# Nanobody design review: DUF1330 domain-containing protein

Target, a DUF1330 domain-containing protein from Hyphomicrobiales: MPAYVVIEVEVTEPAAYEEYRSQVPATIQKHGGKPLARGFTERLEGDTPFDRMSVIEFPDAETARTWFGSDEVRILNAMRQKSARSSAKLIVPS

Starting nanobody, numbered sequentially along the chain: QVQLQESGGGLVQAGGSLRLSCTYSGQTFSIDAIGWFRQAPGKERETVATIYWIGDYTQYADAVKGRFTISRDNAKDTVYLEMNSLKPEDTAVYYCASRDESKWSMDYTNWGQGTQVTVSS

This is the structural model for those sequences.
Amino acid sequence: MPAYVVIEVEVTEPAAYEEYRSQVPATIQKHGGKPLARGFTERLEGDTPFDRMSVIEFPDAETARTWFGSDEVRILNAMRQKSARSSAKLIVPS
Amino acid sequence: QVQLQESGGGLVQAGGSLRLSCTYSGQTFSIDAIGWFRQAPGKERETVATIYWIGDYTQYADAVKGRFTISRDNAKDTVYLEMNSLKPEDTAVYYCASRDESKWSMDYTNWGQGTQVTVSS
């Protein structure tokens, strides 16, 4: 059953974030993920700082966890955390 | 769609100054950066300066650093390129272009028609 990774961002260091952003799509493709959507968000409710969101589909939750925890992506996740306020969440199918 | 329109080009003597304007309109919510680019006859288009929406962070090509300034006026939906100490080698058609946060690509996808800048010696 498909699983979804949702990443939310507020960029704080634009040059470093550009470096991160340019490298992520290749890793998604390598792990069989499908980019579904990204963009600036319109706040409908709440007071979080995030103004950008990405949604990535994976064949299952195990594949999503393998992608997120891989050595290559762990380096990219560190770059994202240093260049932005960010969260990443997995929608686990039940 | 985003529409971009440049203005402010013209003929100027070396050492002179010009200010270019790039007015953006349409579905501008998705813009995350605007860049100025230039193309001289027989040469490839090159990046001149970029302004990112976040914090109005700016970057410049080495050839123009210290002489050109990019800035944004949100009230007027306009990005400016102030060009000082102009040189004959700055002669080109200048374009502004926007990048879309909703695209996974880093490409600039919306382009203005260009404005001619000619610097005479």

All structures and effects on binding described here are computational predictions, not measurements.

## Trial 1: Glu101Asp

Glu101Asp in CDR3 gives a better predicted binder than the starting design and becomes the template. Aspartate keeps the salt bridges to target Arg21, Arg38 and Arg52 and the backbone hydrogen bond to Arg38, while giving up packing against Gly39, Phe40 and Arg52.

Elsewhere, binder Trp53 and Ile54 gain contact with target Phe40, and Ile54 also reaches target Tyr17. Binder Asp32 leaves Phe40 and the like charge of target Glu18, and binder Lys103 loses a backbone hydrogen bond to target Arg21. The shorter acid may let CDR2 settle closer while still pairing with the arginines.

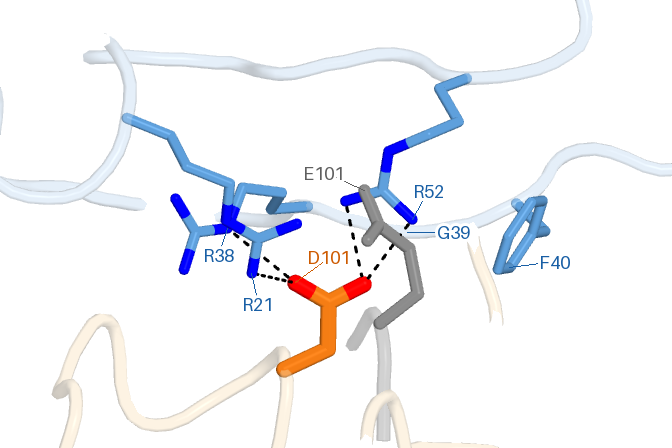
Glu101Asp, with the old side chain in gray, the new one in orange, and target residues including Arg21, Arg38 and Arg52 in blue. In every panel, a dashed line is a polar contact in that particular model; only those that persist from model to model count as bonds in the text.

## Trial 2: Ile54Val

Ile54Val in CDR2 ranks lower than the template. Valine still meets target Val11, Phe40 and Arg52 but no longer reaches Tyr17, and binder Asp101 loses its backbone hydrogen bond to target Arg38. Either loss could contribute, and isoleucine stays.

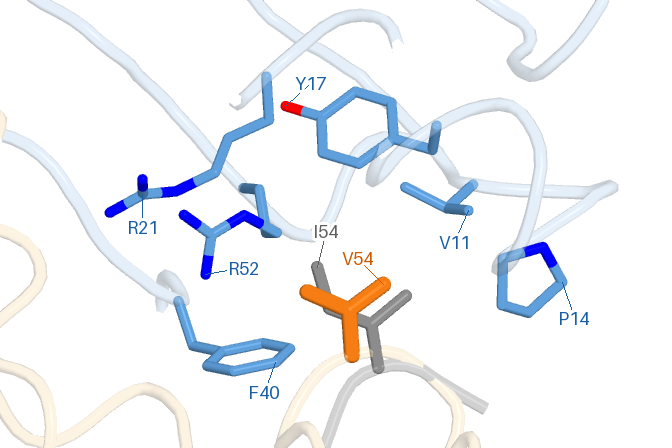
Ile54Val among target Val11, Tyr17, Phe40 and Arg52.

## Trial 3: Trp104Phe

With Trp104Phe in CDR3, the nanobody is expected to be a weaker binder. Tryptophan lies against target Ile28, Pro35, Ala37, Arg38, Ser54 and Ile56. Phenylalanine loses Ser54 and Ile56, suggesting that a single ring is too small to fill this largely nonpolar pocket.

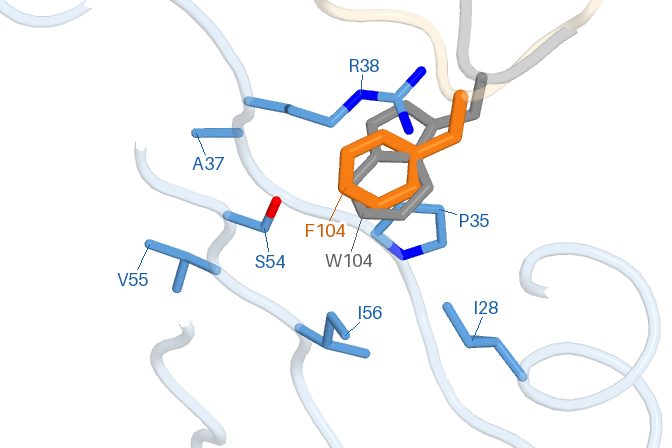
Trp104Phe with target Ile28, Pro35, Ala37, Arg38, Ser54 and Ile56.

## Trial 4: Gly55Asn

Gly55Asn in CDR2 is a poorer predicted binder. Glycine only grazes target Pro14, whereas asparagine rests against it. Binder Asp101 adds packing with target Arg38, and binder Trp104 trades target Ile56 for Arg21 and Val24. The added side chain may shift the nanobody enough to disturb the tryptophan's fit.

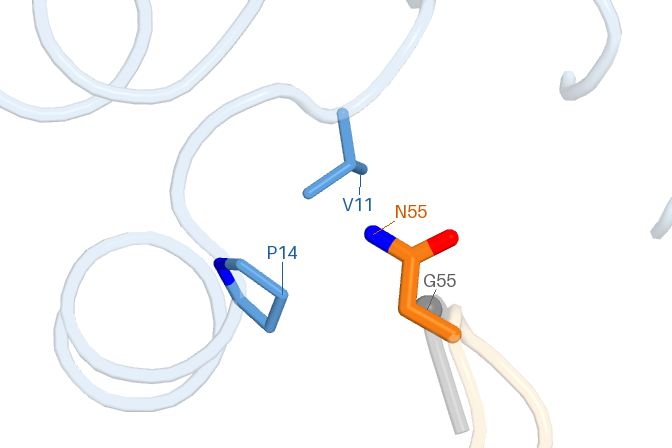
Gly55Asn beside target Val11 and Pro14.

## Trial 5: Tyr57Ile

Tyr57Ile in CDR2 ranks far lower. Tyrosine covers Pro14 and Ala15 on a target helix, but the isoleucine variant cannot be placed reliably, so its contacts are unknown. A branched aliphatic group may be a poor substitute for the flat ring.

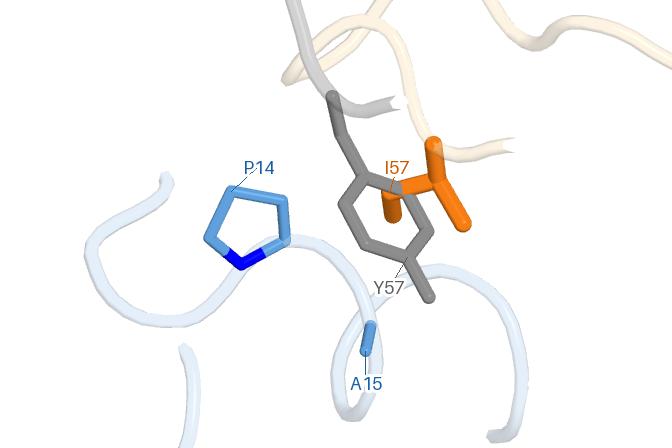
Tyr57Ile next to target Pro14 and Ala15.

## Trial 6: Tyr57Gln

Tyr57Gln is a much poorer predicted binder, and no dependable complex emerges for it. A flexible, polar amide presumably cannot supply the broad surface that tyrosine lays over target Pro14 and Ala15.

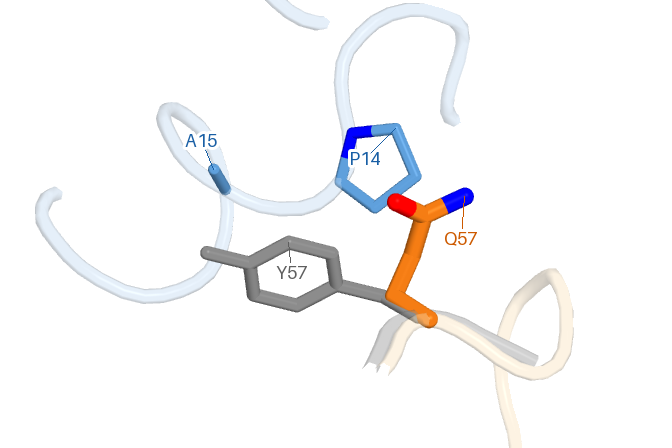
Tyr57Gln laid onto the template's pose, with target Pro14 and Ala15.

## Trial 7: Trp104Glu

The Trp104Glu variant is expected to be a much weaker binder. Its position on the target is uncertain. The mutation removes the large ring from the pocket around target Ile28, Pro35 and Ile56, and offers a charge that would probably be costly to bury there.

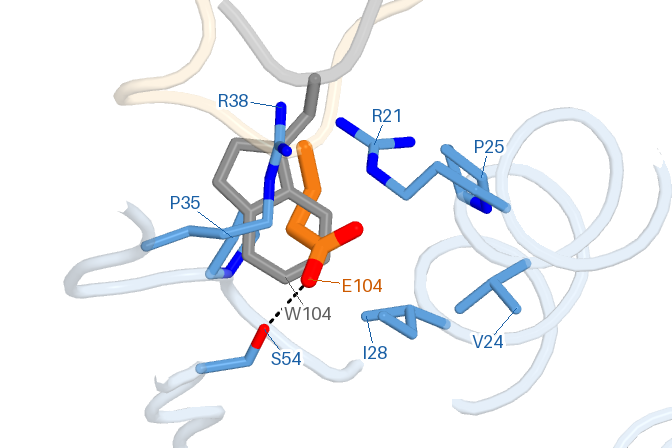
Trp104Glu with target Arg21, Ile28, Pro35 and Arg38.

## Trial 8: Asp32Glu

Asp32Glu in CDR1 ranks far below the template. Aspartate forms a salt bridge with target Arg21, while the glutamate variant has no trustworthy binding mode. Since the charge is unchanged, the extra length is the likely problem.

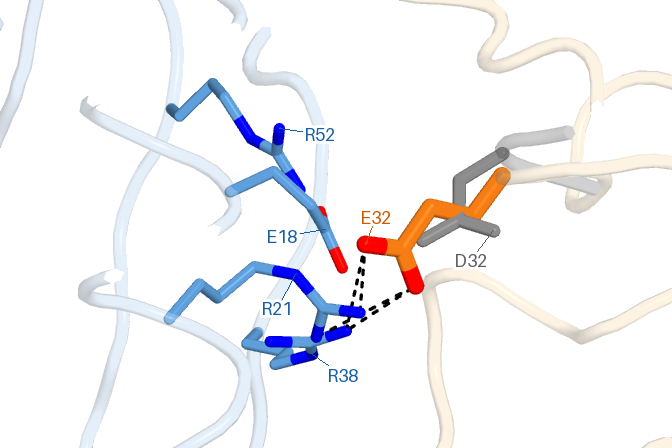
Asp32Glu near target Glu18, Arg21, Arg38 and Arg52.

## Trial 9: Met106Phe

Met106Phe in CDR3 makes a far poorer predicted binder. Methionine rests on Ser22 of the target helix, and with phenylalanine the docking becomes uncertain. A rigid, bulky ring may not fit against this polar spot.

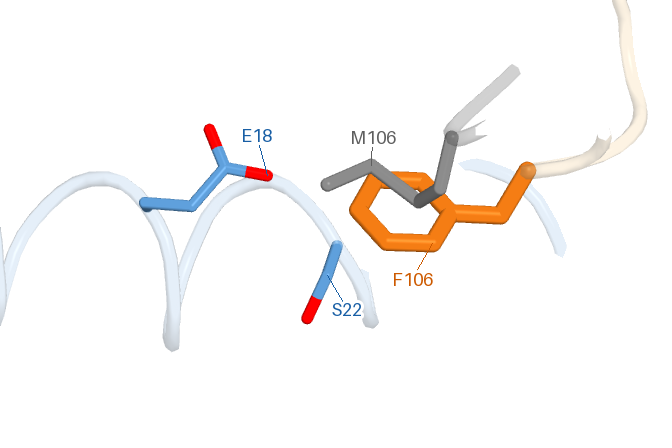
Met106Phe beside target Glu18 and Ser22.

## Trial 10: Tyr57Leu

Tyr57Leu ranks lower. Leucine preserves the contacts with target Pro14 and Ala15, but binder Trp53 and Ile54 both leave target Phe40, and binder Asp101 loses its backbone hydrogen bond to target Arg38. New packing of binder Ile54, Arg99 and Asp101 against target Pro14, Arg21 and Arg38, respectively, apparently does not compensate. Tyrosine may therefore help position the rest of CDR2.

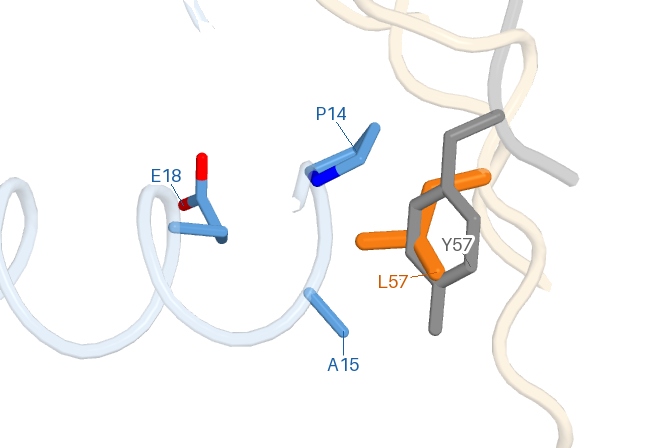
Tyr57Leu with target Pro14, Ala15 and Glu18.

## Trial 11: Phe29Ser

Phe29Ser in CDR1 ranks higher and joins Glu101Asp in the template. Although binder Phe29 touches target Phe40 in the starting design, it has no consistent target contact once Asp101 is present, and serine has none either. The contacts do not explain the gain.

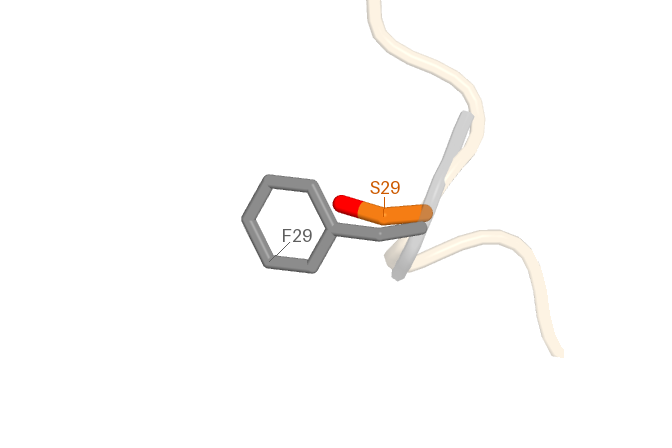
Phe29Ser, with no target residue close enough to be drawn.

## Trial 12: Tyr57Pro

Tyr57Pro is expected to be a weaker binder than the new template. Proline still touches target Pro14 and Ala15. As with leucine, however, binder Trp53 and Ile54 lose target Phe40, and binder Asp101 loses its backbone hydrogen bond. Binder Ser102 gains a backbone-to-backbone hydrogen bond with target Arg38, and binder Trp104 adds target Tyr20 and Arg21. The pattern again suggests that tyrosine supports a better overall seating.

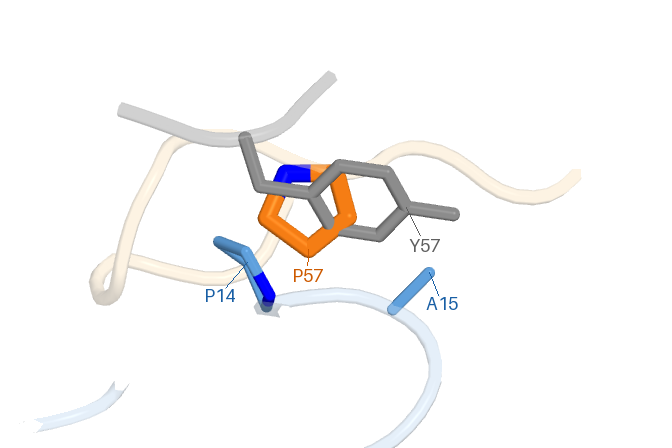
Tyr57Pro against target Pro14 and Ala15.

## Trial 13: Ile54Arg

Ile54Arg ranks far lower. Arginine keeps target Val11 and Phe40 and forms a salt bridge with Asp51, but loses Tyr17 and Arg52. Binder Trp104 exchanges target Ile56 for Arg21 and Val24, and binder Ser105 gains a backbone hydrogen bond to target Arg21. The new polar contacts seem not to repay the disruption caused by a long, charged side chain at a mostly nonpolar site.

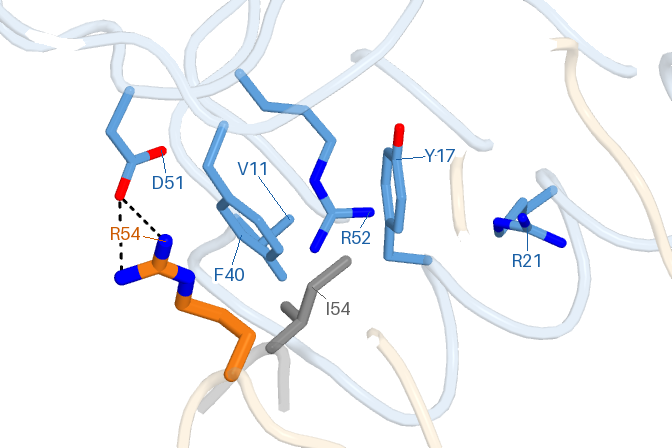
Ile54Arg among target Val11, Tyr17, Phe40, Asp51 and Arg52.

## Trial 14: Asp32Tyr

Asp32Tyr yields a much poorer predicted binder, with no reliable placement on the target. It removes the acid that pairs with target Arg21 and adds a large ring. Together with Asp32Glu, this suggests that the position needs a short side chain, probably an acidic one.

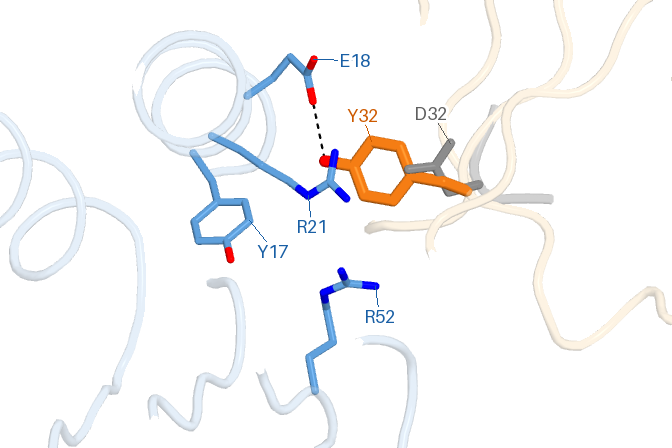
Asp32Tyr near target Tyr17, Glu18, Arg21 and Arg52.

## Trial 15: Arg99Glu

With Arg99Glu in CDR3, the design is expected to be a far weaker binder, and its geometry is unresolved. Binder Arg99 forms a salt bridge with target Glu18 while lying near the like charge of target Arg21. Reversing the charge would set one acid against another, so the Glu18 pairing appears to matter more than any repulsion from Arg21.

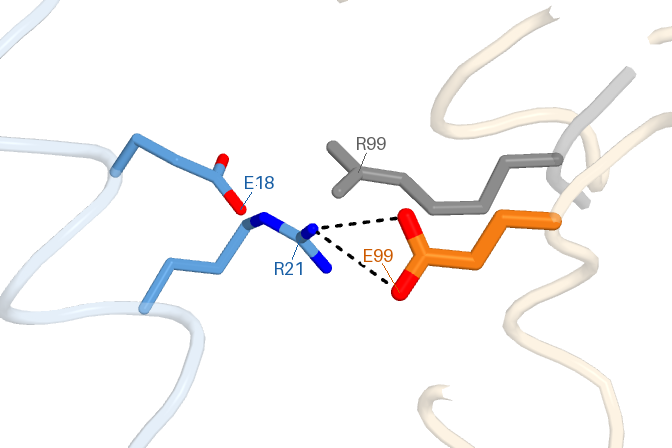
Arg99Glu with target Glu18 and Arg21.

## Trial 16: Tyr52Arg

Tyr52Arg in CDR2 ranks far lower. Binder Tyr52 lies against target Glu18. Arginine could in principle pair with that acid, yet no convincing complex is predicted. The ring's shape may count for more here than an opposite charge.

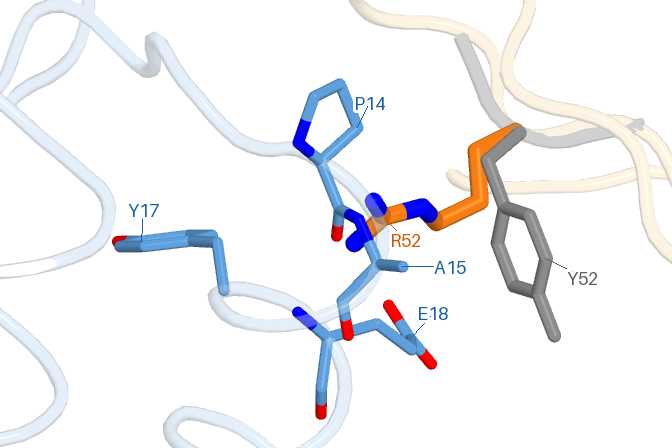
Tyr52Arg laid onto the template's pose, with target Pro14, Ala15, Tyr17 and Glu18.

## Trial 17: Met106Asp

Met106Asp is a better predicted binder and is carried into the template with Phe29Ser and Glu101Asp. Aspartate keeps methionine's contact with target Ser22 and adds a salt bridge to target Arg21, which already pairs with binder Asp32 and Asp101. The gain plausibly comes from adding a charge pair without sacrificing any existing contact.

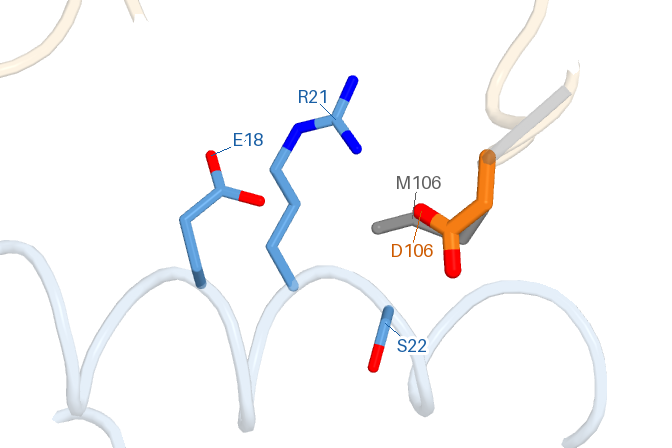
Met106Asp beside target Glu18, Arg21 and Ser22.

## Trial 18: Tyr52Phe

Tyr52Phe ranks about level with the template and is not adopted. Phenylalanine meets target Glu18 as tyrosine does, which implies that the ring does the work and the hydroxyl adds little.

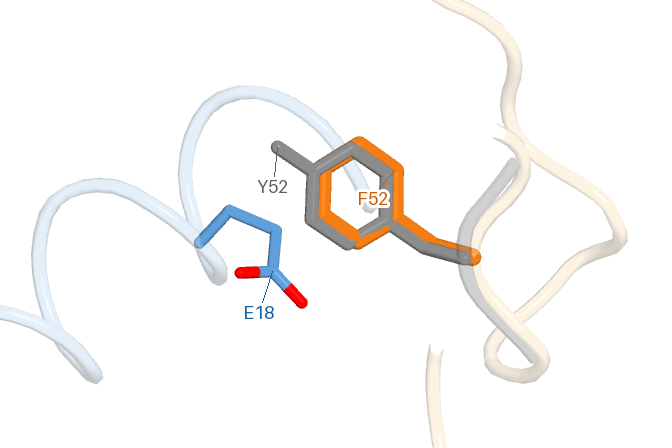
Tyr52Phe next to target Glu18.

## Trial 19: Ile54Val

Ile54Val, now made on the template carrying Ser29 and Asp106, ranks about the same, and isoleucine is retained. Valine again keeps target Val11, Phe40 and Arg52 and loses Tyr17. Unlike in trial 2, binder Asp101 keeps its backbone hydrogen bond to target Arg38. That may account for the different outcome, and the Tyr17 contact seems dispensable in this background.

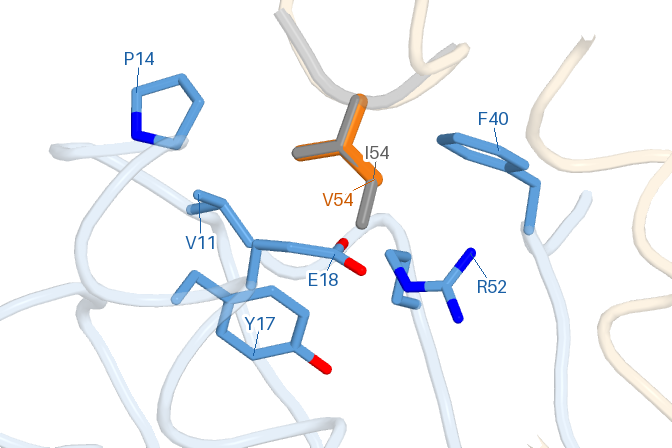
Ile54Val with target Val11, Tyr17, Phe40 and Arg52.

## The design with Phe29Ser, Glu101Asp and Met106Asp

The best design overall is the template from trial 17, which ranks far higher than the starting nanobody and has a confidently predicted interface.

Final sequence: QVQLQESGGGLVQAGGSLRLSCTYSGQTSSIDAIGWFRQAPGKERETVATIYWIGDYTQYADAVKGRFTISRDNAKDTVYLEMNSLKPEDTAVYYCASRDDSKWSDDYTNWGQGTQVTVSS

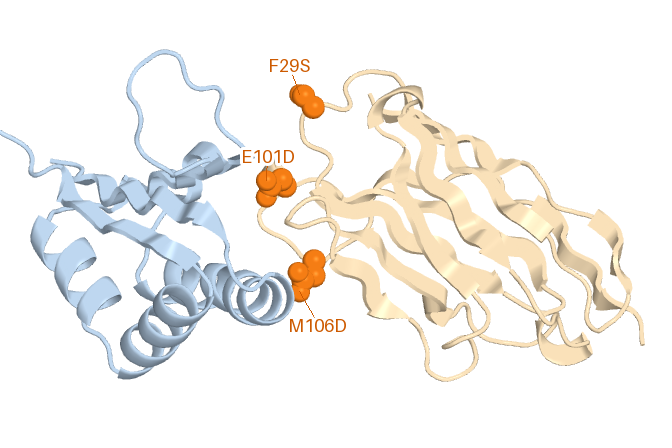
The final complex, with the target in pale blue, the binder in pale orange, and binder Ser29, Asp101 and Asp106 as orange spheres.

## What this target wants from a binder

The predictions favor short acids facing the target's arginines. Binder Asp101 pairs with target Arg21, Arg38 and Arg52, while binder Asp32 and Asp106 also converge on Arg21. Aspartate outranks glutamate at both 32 and 101. The preference for acid is local: binder position 99 favors arginine, opposite target Glu18.

Around these charges, the predictions favor well-fitted rings and nonpolar groups. Binder position 104 prefers tryptophan in the pocket lined by target Ile28, Pro35 and Ile56, and position 57 prefers tyrosine over target Pro14 and Ala15. Binder position 52 accepts tyrosine or phenylalanine. Binder Trp53 and Ile54 cover target Phe40, with valine at 54 tolerated in only one of the two backgrounds tried. Serine is favored over phenylalanine at binder position 29, for no reason evident in the contacts.

The predictions argue against charged replacements at binder positions 52, 54 and 104, bulky rings at 32 and 106, and asparagine in place of Gly55. They also discourage judging a mutation by its own contacts alone, since several lower-ranked variants keep or add a local contact while losing others elsewhere in the interface.